The target was a bacterial DUF2267 domain-containing protein.

Target sequence: MNFEKYVANGNLFLKELAEELGVPGDKDRAGRILRAVLHALRRRLTPEEFLDLLAQLPMCIKAIAVDGWRITESPDKSIKHVEDLIHAVMEEDRRTAARDLGNEQHAKEAIKAVIRVIKRHVSDGEIKDVEAELPKQLREFIEEA

Starting binder sequence: SEGDEFFIALLKGLFKNNPKEGYKAFKKLGIIDEEEFIDDATEIALEYPEDELVEIVLEVLKYIAENNPDEDIRRLAREKYEKLKKAYEERRR

The two are predicted to dock like this:
């Protein structure tokens, strides 16, 4: 495997995300926010569905997404509403949440930005499969992003 | 290197405490070449022989050696398992 090629593709993804977040050039912040959103989604989706989503993302993004994963844990179904997702993301970025995400409204916009970038890189079918596992409010949030 | 860091993170994230589910997940992620994976995982653990990484790689190599449907893949995994185990034990002394 050519991991230097994967690093370049991962950096392009992070550059795109930093621009979407309104912090062009700040790949470290983009990476921390991306990690937090992916780990929060990981908590809510079945492992099978999360892996299907990752299969369409660059290798380095896959590595970020699976870091620290306990694959055998059941989905956290207490994540039902948009505010639950926002809190889960802020928990995943706990040490730097205030700097990276700000208040809940700014965090909501950052999550939407991550979702928009993901939607540009994965098929519509895969997005629909993710939505099918989610309660209505979260499904609509992903659609409206 | 940055590429090495991402591969180490991938190995740890997928395989820690669960080599069977981790290898299934690895294949589902569209990482295609089992021989290349076996070689690269062995070489990264030889290059960065910290206890957690080496133990993870040894567990996944053992799983492949015992369970892969392809005899050539099983043999390669066993060979790399013994190579890594021997090198790691010698360094710990």
């Amino acid at each position: 495997m050519n991991f230097e090629k994967y690093v370049a593709n991962g950096n392009l993804f992070l550059k795109e995300l930093a621009e979407e977040l309104g912090v062009p050039g700040d790949k470290d912040r983009a990476g921390r926010i991306l990690r937090a959103v992916l780990h929060a989604l990981r908590r809510r989706l079945t492992p099978e569905e999360f892996l299907d989503l990752l299969a369409q993302l660059p290798m380095c993004i896959k590595a970020i997404a699976v870091d620290g994963w306990r694959i055998t844990e059941s989905p956290d179904k207490s994540i039902k509403h948009v505010e639950d997702l926002i809190h889960a993301v802020m928990e995943e970025d706990r040490r730097t949440a205030a700097r990276d995400l700000g208040n809940e409204q700014h965090a909501k916009e950052a999550i939407k930005a991550v979702i928009r970038v993901i939607k540009r890189h994965v098929s519509d079918g895969e997005i629909k499969d993710v939505e099918a596992e989610l309660p209505k409010q979260l499904r609509e949030f992903i659609e409206e992003a | 290197s940055e590429g090495d860091e991402f591969f180490i993170a991938l190995l740890k994230g997928l395989f820690k405490n669960n080599p069977k589910e981790g290898y299934k997940a690895f294949k589902k992620l569209g990482i295609i070449d089992e021989e290349e994976f076996i070689d690269d995982a062995t070489e990264i653990a030889l290059e960065y022989p910290e206890d957690e990484l080496v133990e993870i790689v040894l567990e996944v190599l053992k799983y492949i050696a015992e369970n892969n449907p392809d005899e050539d893949i099983r043999r390669l995994a066993r060979e790399k398992y013994e190579k890594l185990k021997k090198a790691y034990e010698e360094r710990r002394r």

All structures and outcomes here were computed, with predictions rather than experiments deciding how each variant fared.

## Variant 1: position 28

Changing binder lysine 28 to tyrosine scored below the starting design, which remained the template. In helix 2, Lys28 had rested against target Glu48, Leu51 and Asp52 and formed a salt bridge with Asp52. The variant could not be placed reliably on the target, so loss of that charge pair was only a possible explanation.

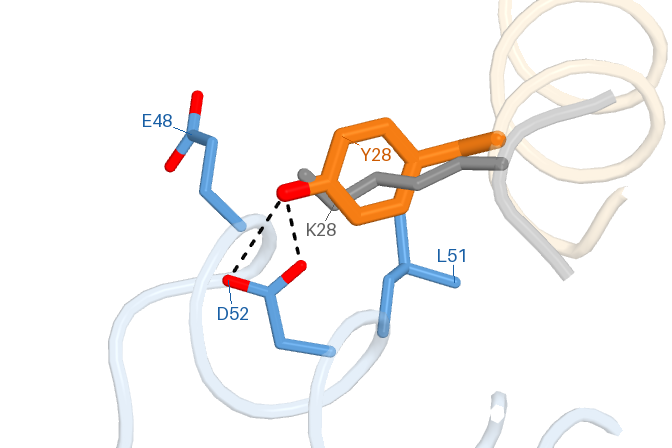
Lysine 28 to tyrosine, with the old side chain in gray, the new one in orange, and target Glu48, Leu51 and Asp52 in blue. These views use one predicted model apiece and draw its polar contacts as dashes; the text goes by what most predictions agree on, which may be fewer bonds.

## Variant 2: position 10

The change of leucine 10 to glutamine was predicted to be deleterious and was dropped. Leu10, in binder helix 1, had lain against target Ala63, and no dependable arrangement of the complex emerged with glutamine. A polar amide may have been a poor partner for alanine's methyl group.

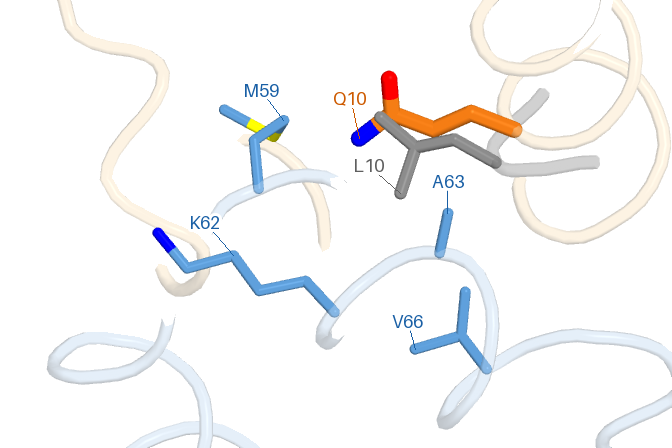
Leucine 10 to glutamine, with target Met59, Lys62, Ala63 and Val66.

## Variant 3: position 6

With phenylalanine 6 changed to tyrosine, the modelled interaction became much stronger, and this variant became the template. The helix 1 ring kept its contacts with target Cys60, Ala63 and Ile64 while exchanging Val7 for Phe3. Elsewhere, binder Glu2 gained a salt bridge to target Lys27, binder Ala9 met target Asp67, and binder Glu36 lost its hydrogen bond to the backbone of target Met1.

Tyrosine preserved an aromatic ring on a largely nonpolar patch. No hydrogen bond appeared for its hydroxyl, so the gain may have come from a subtly different seating of the helix.

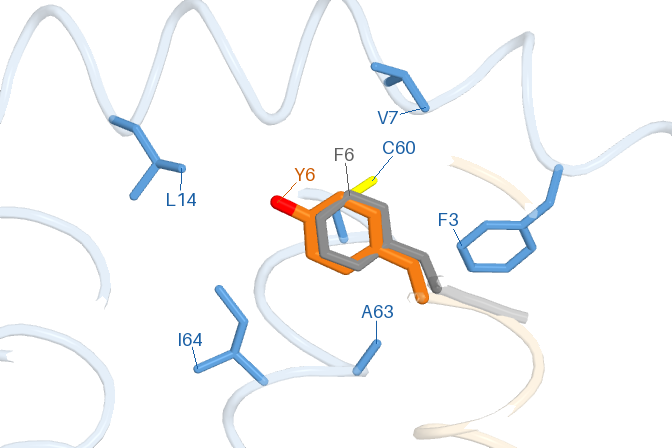
Phenylalanine 6 to tyrosine, with target Phe3, Val7, Cys60, Ala63 and Ile64.

## Variant 4: position 28

On the Tyr6 template, changing lysine 28 to tyrosine was expected to hurt greatly, and lysine was retained. Here Lys28 had formed salt bridges with target Glu48 and Asp52. Tyrosine stayed against target Leu51 and hydrogen-bonded to Asp52, but no longer reached Glu48. A neutral hydrogen bond apparently could not replace a positive charge beside these acidic residues.

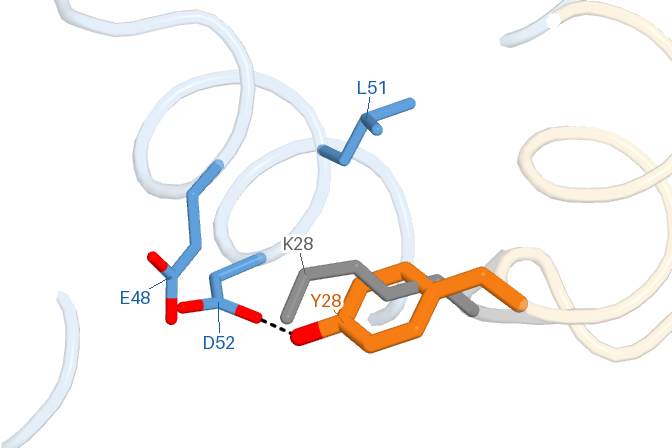
Lysine 28 to tyrosine beside target Glu48, Leu51 and Asp52.

## Variant 5: positions 7 and 28

Phenylalanine 7 to aspartate, combined with lysine 28 to isoleucine, scored far below the template, and neither was kept. Phe7 in binder helix 1 had contacted target Met1 and Phe3, while Lys28 had paired with target Glu48 and Asp52. The variant's position on the target was uncertain. Putting a charge on a nonpolar patch and removing one from an acidic patch could each have been costly, but their effects could not be separated.

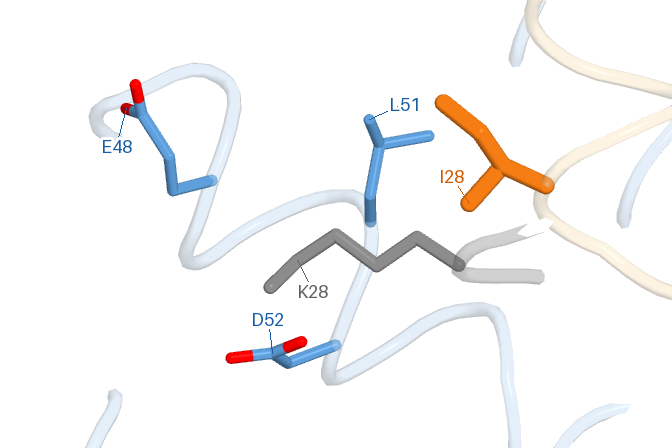
Lysine 28 to isoleucine, with target Glu48, Leu51 and Asp52.

## Variant 6: positions 2 and 13

A variant carrying glutamate 2 to alanine and glycine 13 to isoleucine was predicted to bind much more weakly and was set aside. Both sites lay in binder helix 1. Glu2 had touched target Val7 and paired with target Lys27, while Gly13 had only grazed the target stretch from Val66 to Trp69. No trustworthy complex was obtained. The missing charge, a bulky branched side chain where there may have been little room, or both could have been responsible.

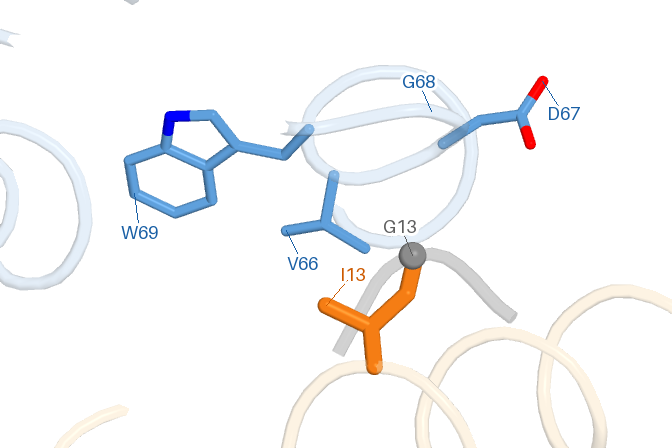
Glycine 13 to isoleucine, with target Val66, Asp67, Gly68 and Trp69.

## Variant 7: position 25

Changing alanine 25 to valine was predicted to be strongly deleterious, so the template kept alanine. Its methyl group, on binder helix 2, had sat against target Leu51. The valine variant found no convincing placement. Valine is larger and less suited to helices, so it may have crowded a close fit or disturbed the helix.

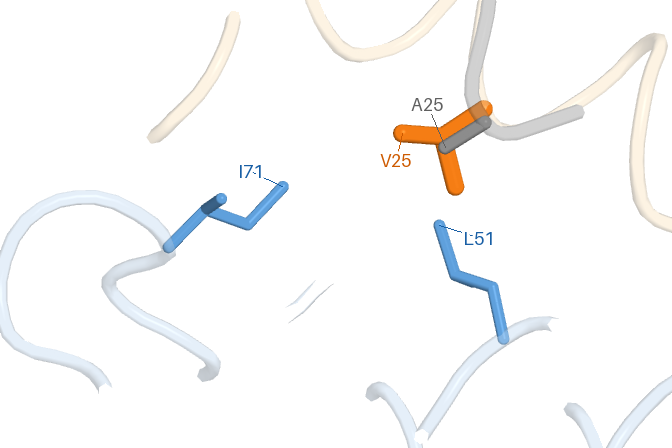
Alanine 25 to valine near target Leu51 and Ile71.

## Variant 8: position 17

Asparagine 17 to threonine scored above the template and was carried forward alongside Tyr6. In a binder loop, Asn17 had only brushed target Arg70. Threonine skimmed a longer stretch of the target loop, from Trp69 to Thr72, without making a firm contact. Such light touches did not clearly explain the gain.

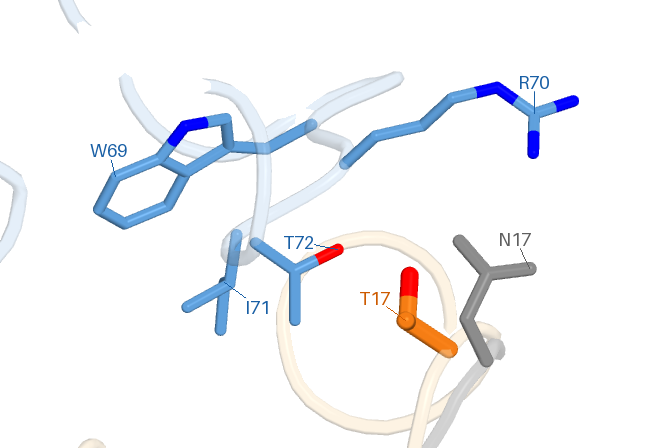
Asparagine 17 to threonine, with target Trp69, Arg70, Ile71 and Thr72.

## Variant 9: positions 29 and 40

When leucine 29 to aspartate was paired with aspartate 40 to serine, the modelled interaction became far weaker, and both changes were discarded. Leu29 in binder helix 2 had nestled among target Leu51, Leu54 and Lys62, whereas aspartate made only glancing contact with Ala55, Leu57 and Lys62. Position 40, in binder helix 3, moved from target Asn2 to Met1.

The whole binder shifted. Its Ser1 and Gly3 lost hydrogen bonds to target Glu4, its Glu2 lost the salt bridge to target Lys27, and its Glu21 approached the similarly charged target Asp52, although its Leu10 gained contacts with target Met59 and Lys62. A charge in leucine's nonpolar site was a plausible cause, but neither change was tested alone.

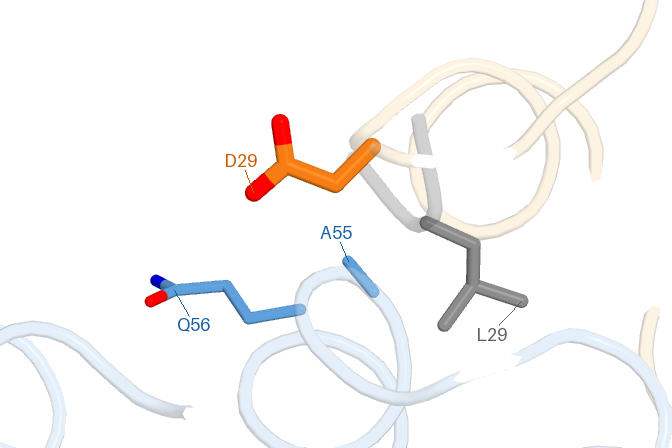
Leucine 29 to aspartate, with the old binder laid onto the new pose near target Ala55 and Gln56.

## Variant 10: positions 9 and 40

Together, alanine 9 to methionine and aspartate 40 to glutamate were predicted to be beneficial, and both joined the template. Met9 in binder helix 1 kept alanine's contact with target Asp67 and also reached Ala63. Where Asp40 had touched target Asn2, Glu40 lay against target Met1 and Phe3 and hydrogen-bonded to the Met1 backbone.

Nearby, binder Tyr6 and Phe7 picked up target Met59, and binder Leu10 picked up target Lys62. Binder Tyr6 and Leu10 lost target Phe3, and binder Glu36 lost a salt bridge to target Lys5. The longer side chains may have spanned gaps at the interface, though neither could be credited individually.

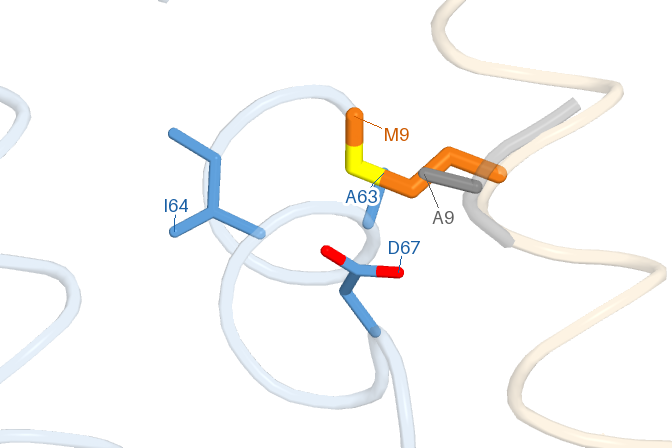
Alanine 9 to methionine, with target Ala63, Ile64 and Asp67.

## Variant 11: position 28

In the template containing Met9 and Glu40, lysine 28 to tyrosine made the modelled interaction much weaker and was not adopted. Contact with target Leu51 survived, but the salt bridge to Asp52 gave way to packing and a hydrogen bond. Tyrosine had now scored below lysine on three templates, supporting the inference that the charge mattered.

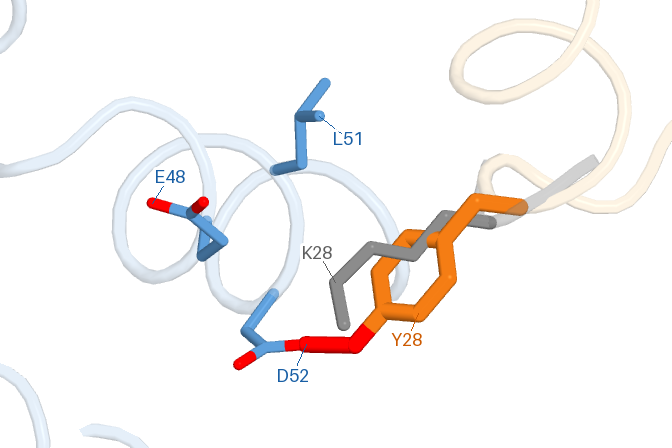
Lysine 28 to tyrosine, shown with target Glu48, Leu51 and Asp52.

## Variant 12: position 31

Changing isoleucine 31 to valine was predicted to be neutral, and the template stayed as it was. From this binder loop position, either side chain contacted target Met59 and Lys62. The extra carbon of isoleucine therefore seemed to add little.

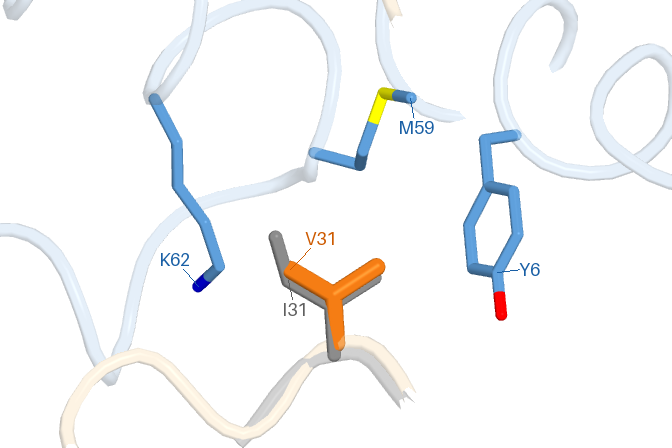
Isoleucine 31 to valine, with target Tyr6, Met59 and Lys62.

## Variant 13: position 6

Binder tyrosine 6 to tryptophan scored about level with the template, which kept tyrosine. Tryptophan held on to target Cys60 and Ile64 but gave up Val7, Met59 and Ala63, and binder Phe7 also lost target Met59. These losses did not explain the unchanged outcome, although the broader ring may have compensated over the surface it still covered.

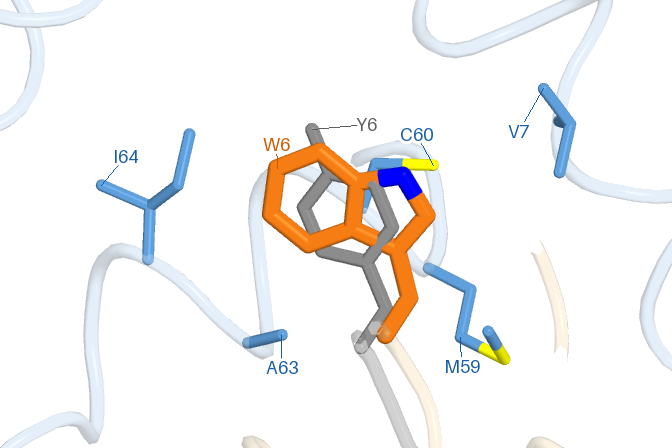
Tyrosine 6 to tryptophan, with target Val7, Met59, Cys60, Ala63 and Ile64.

## Variant 14: positions 2 and 17

The combination of glutamate 2 to phenylalanine and threonine 17 to isoleucine was expected to hurt and was not carried forward. Phe2 touched target Val7 as glutamate had, and Ile17 settled against target Arg70, which threonine had only brushed. The backbone of binder Ile31 gained a hydrogen bond to target Tyr6, while that of binder Gly3 lost one to target Glu4. That loss, or placing greasy side chains near charged target residues, may have outweighed the added contacts.

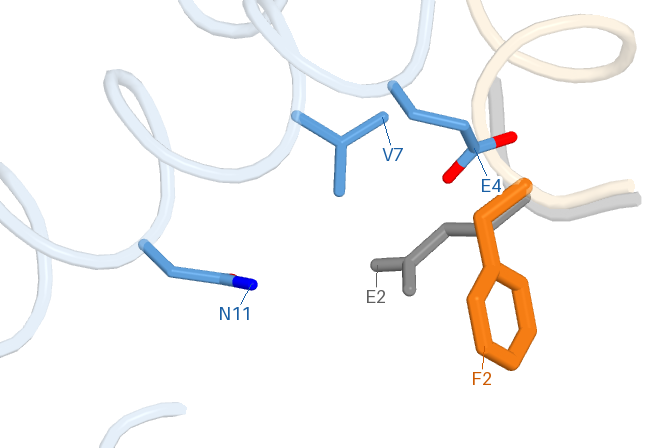
Glutamate 2 to phenylalanine, with target Glu4, Val7 and Asn11.

## Variant 15: position 93

Arginine 93 to serine left the modelled interaction essentially unchanged, and arginine stayed. Neither residue made a lasting contact with the target from the binder's C-terminus, consistent with the neutral outcome.

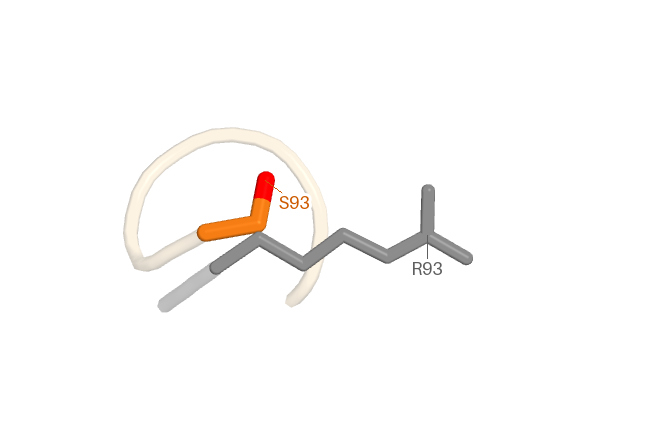
Arginine 93 to serine, with no target residue close enough to be drawn.

## Variant 16: positions 2 and 7

With glutamate 2 changed to arginine and phenylalanine 7 to tyrosine, the binder was predicted to bind more weakly, so the template was retained. Arg2 preserved the contact with target Val7. Tyr7 still met target Phe3 but lost Met59. The hydroxyl may have suited this nonpolar site poorly, though the charge reversal at position 2 could also have contributed.

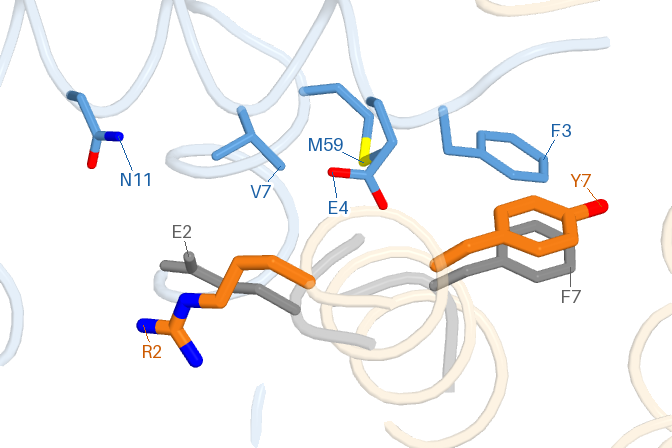
Glutamate 2 to arginine and phenylalanine 7 to tyrosine, with target Phe3, Glu4, Val7, Asn11 and Met59.

## Variant 17: position 43

Changing glutamate 43 to aspartate was expected neither to help nor to hurt, and it was not kept. This site in binder helix 3 had no persistent target contact before or after, and the shorter side chain preserved the charge.

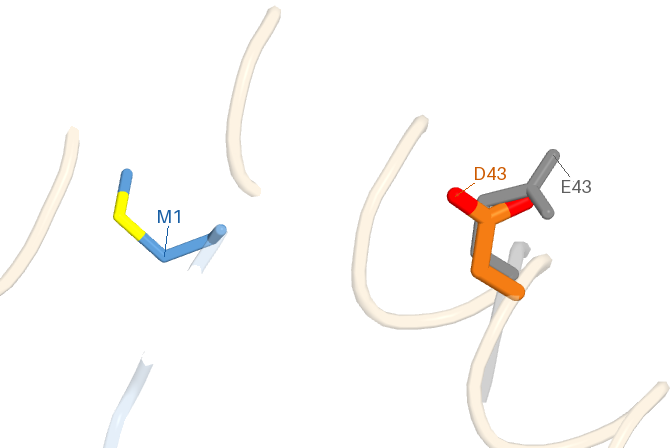
Glutamate 43 to aspartate, with target Met1.

## The final design

The best design combined phenylalanine 6 to tyrosine, alanine 9 to methionine, asparagine 17 to threonine and aspartate 40 to glutamate. It scored far above the starting design, and its interface was predicted with confidence.

Final binder sequence: SEGDEYFIMLLKGLFKTNPKEGYKAFKKLGIIDEEEFIDEATEIALEYPEDELVEIVLEVLKYIAENNPDEDIRRLAREKYEKLKKAYEERRR

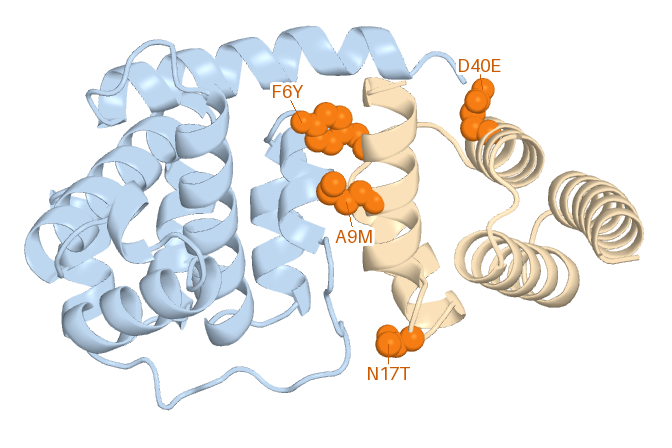
The final complex, with the target in pale blue, the binder in pale orange, and side chains that differ from the start as orange spheres.

## What the predictions favored

The predictions favored a largely nonpolar face on binder helix 1, covering target Phe3, Val7 and the helix from Met59 to Val66. At binder position 6, tyrosine scored far above phenylalanine, and tryptophan did about as well as tyrosine. Binder Phe7, Leu10 and Leu14 extended this face. Met9 and Glu40 were favored as a pair, reaching target Ala63 and the target's N-terminus respectively, and threonine was preferred to asparagine at binder position 17 for unclear reasons.

On binder helix 2, the favored arrangement was a small Ala25 against target Leu51, a positive Lys28 beside target Asp52, and a nonpolar Leu29 against target Leu51 and Leu54. Binder position 31 accepted isoleucine or valine, and the changes at 43 and 93 made little difference.

The clearest things to avoid in the binder were tyrosine in place of Lys28, a polar glutamine at 10 and the bulkier valine at 25. Aspartate at 7 or 29, tyrosine at 7, isoleucine at 13, 17 or 28, serine at 40 and replacements of Glu2 also appeared in disfavored variants, but only as paired changes, so their individual costs remained uncertain.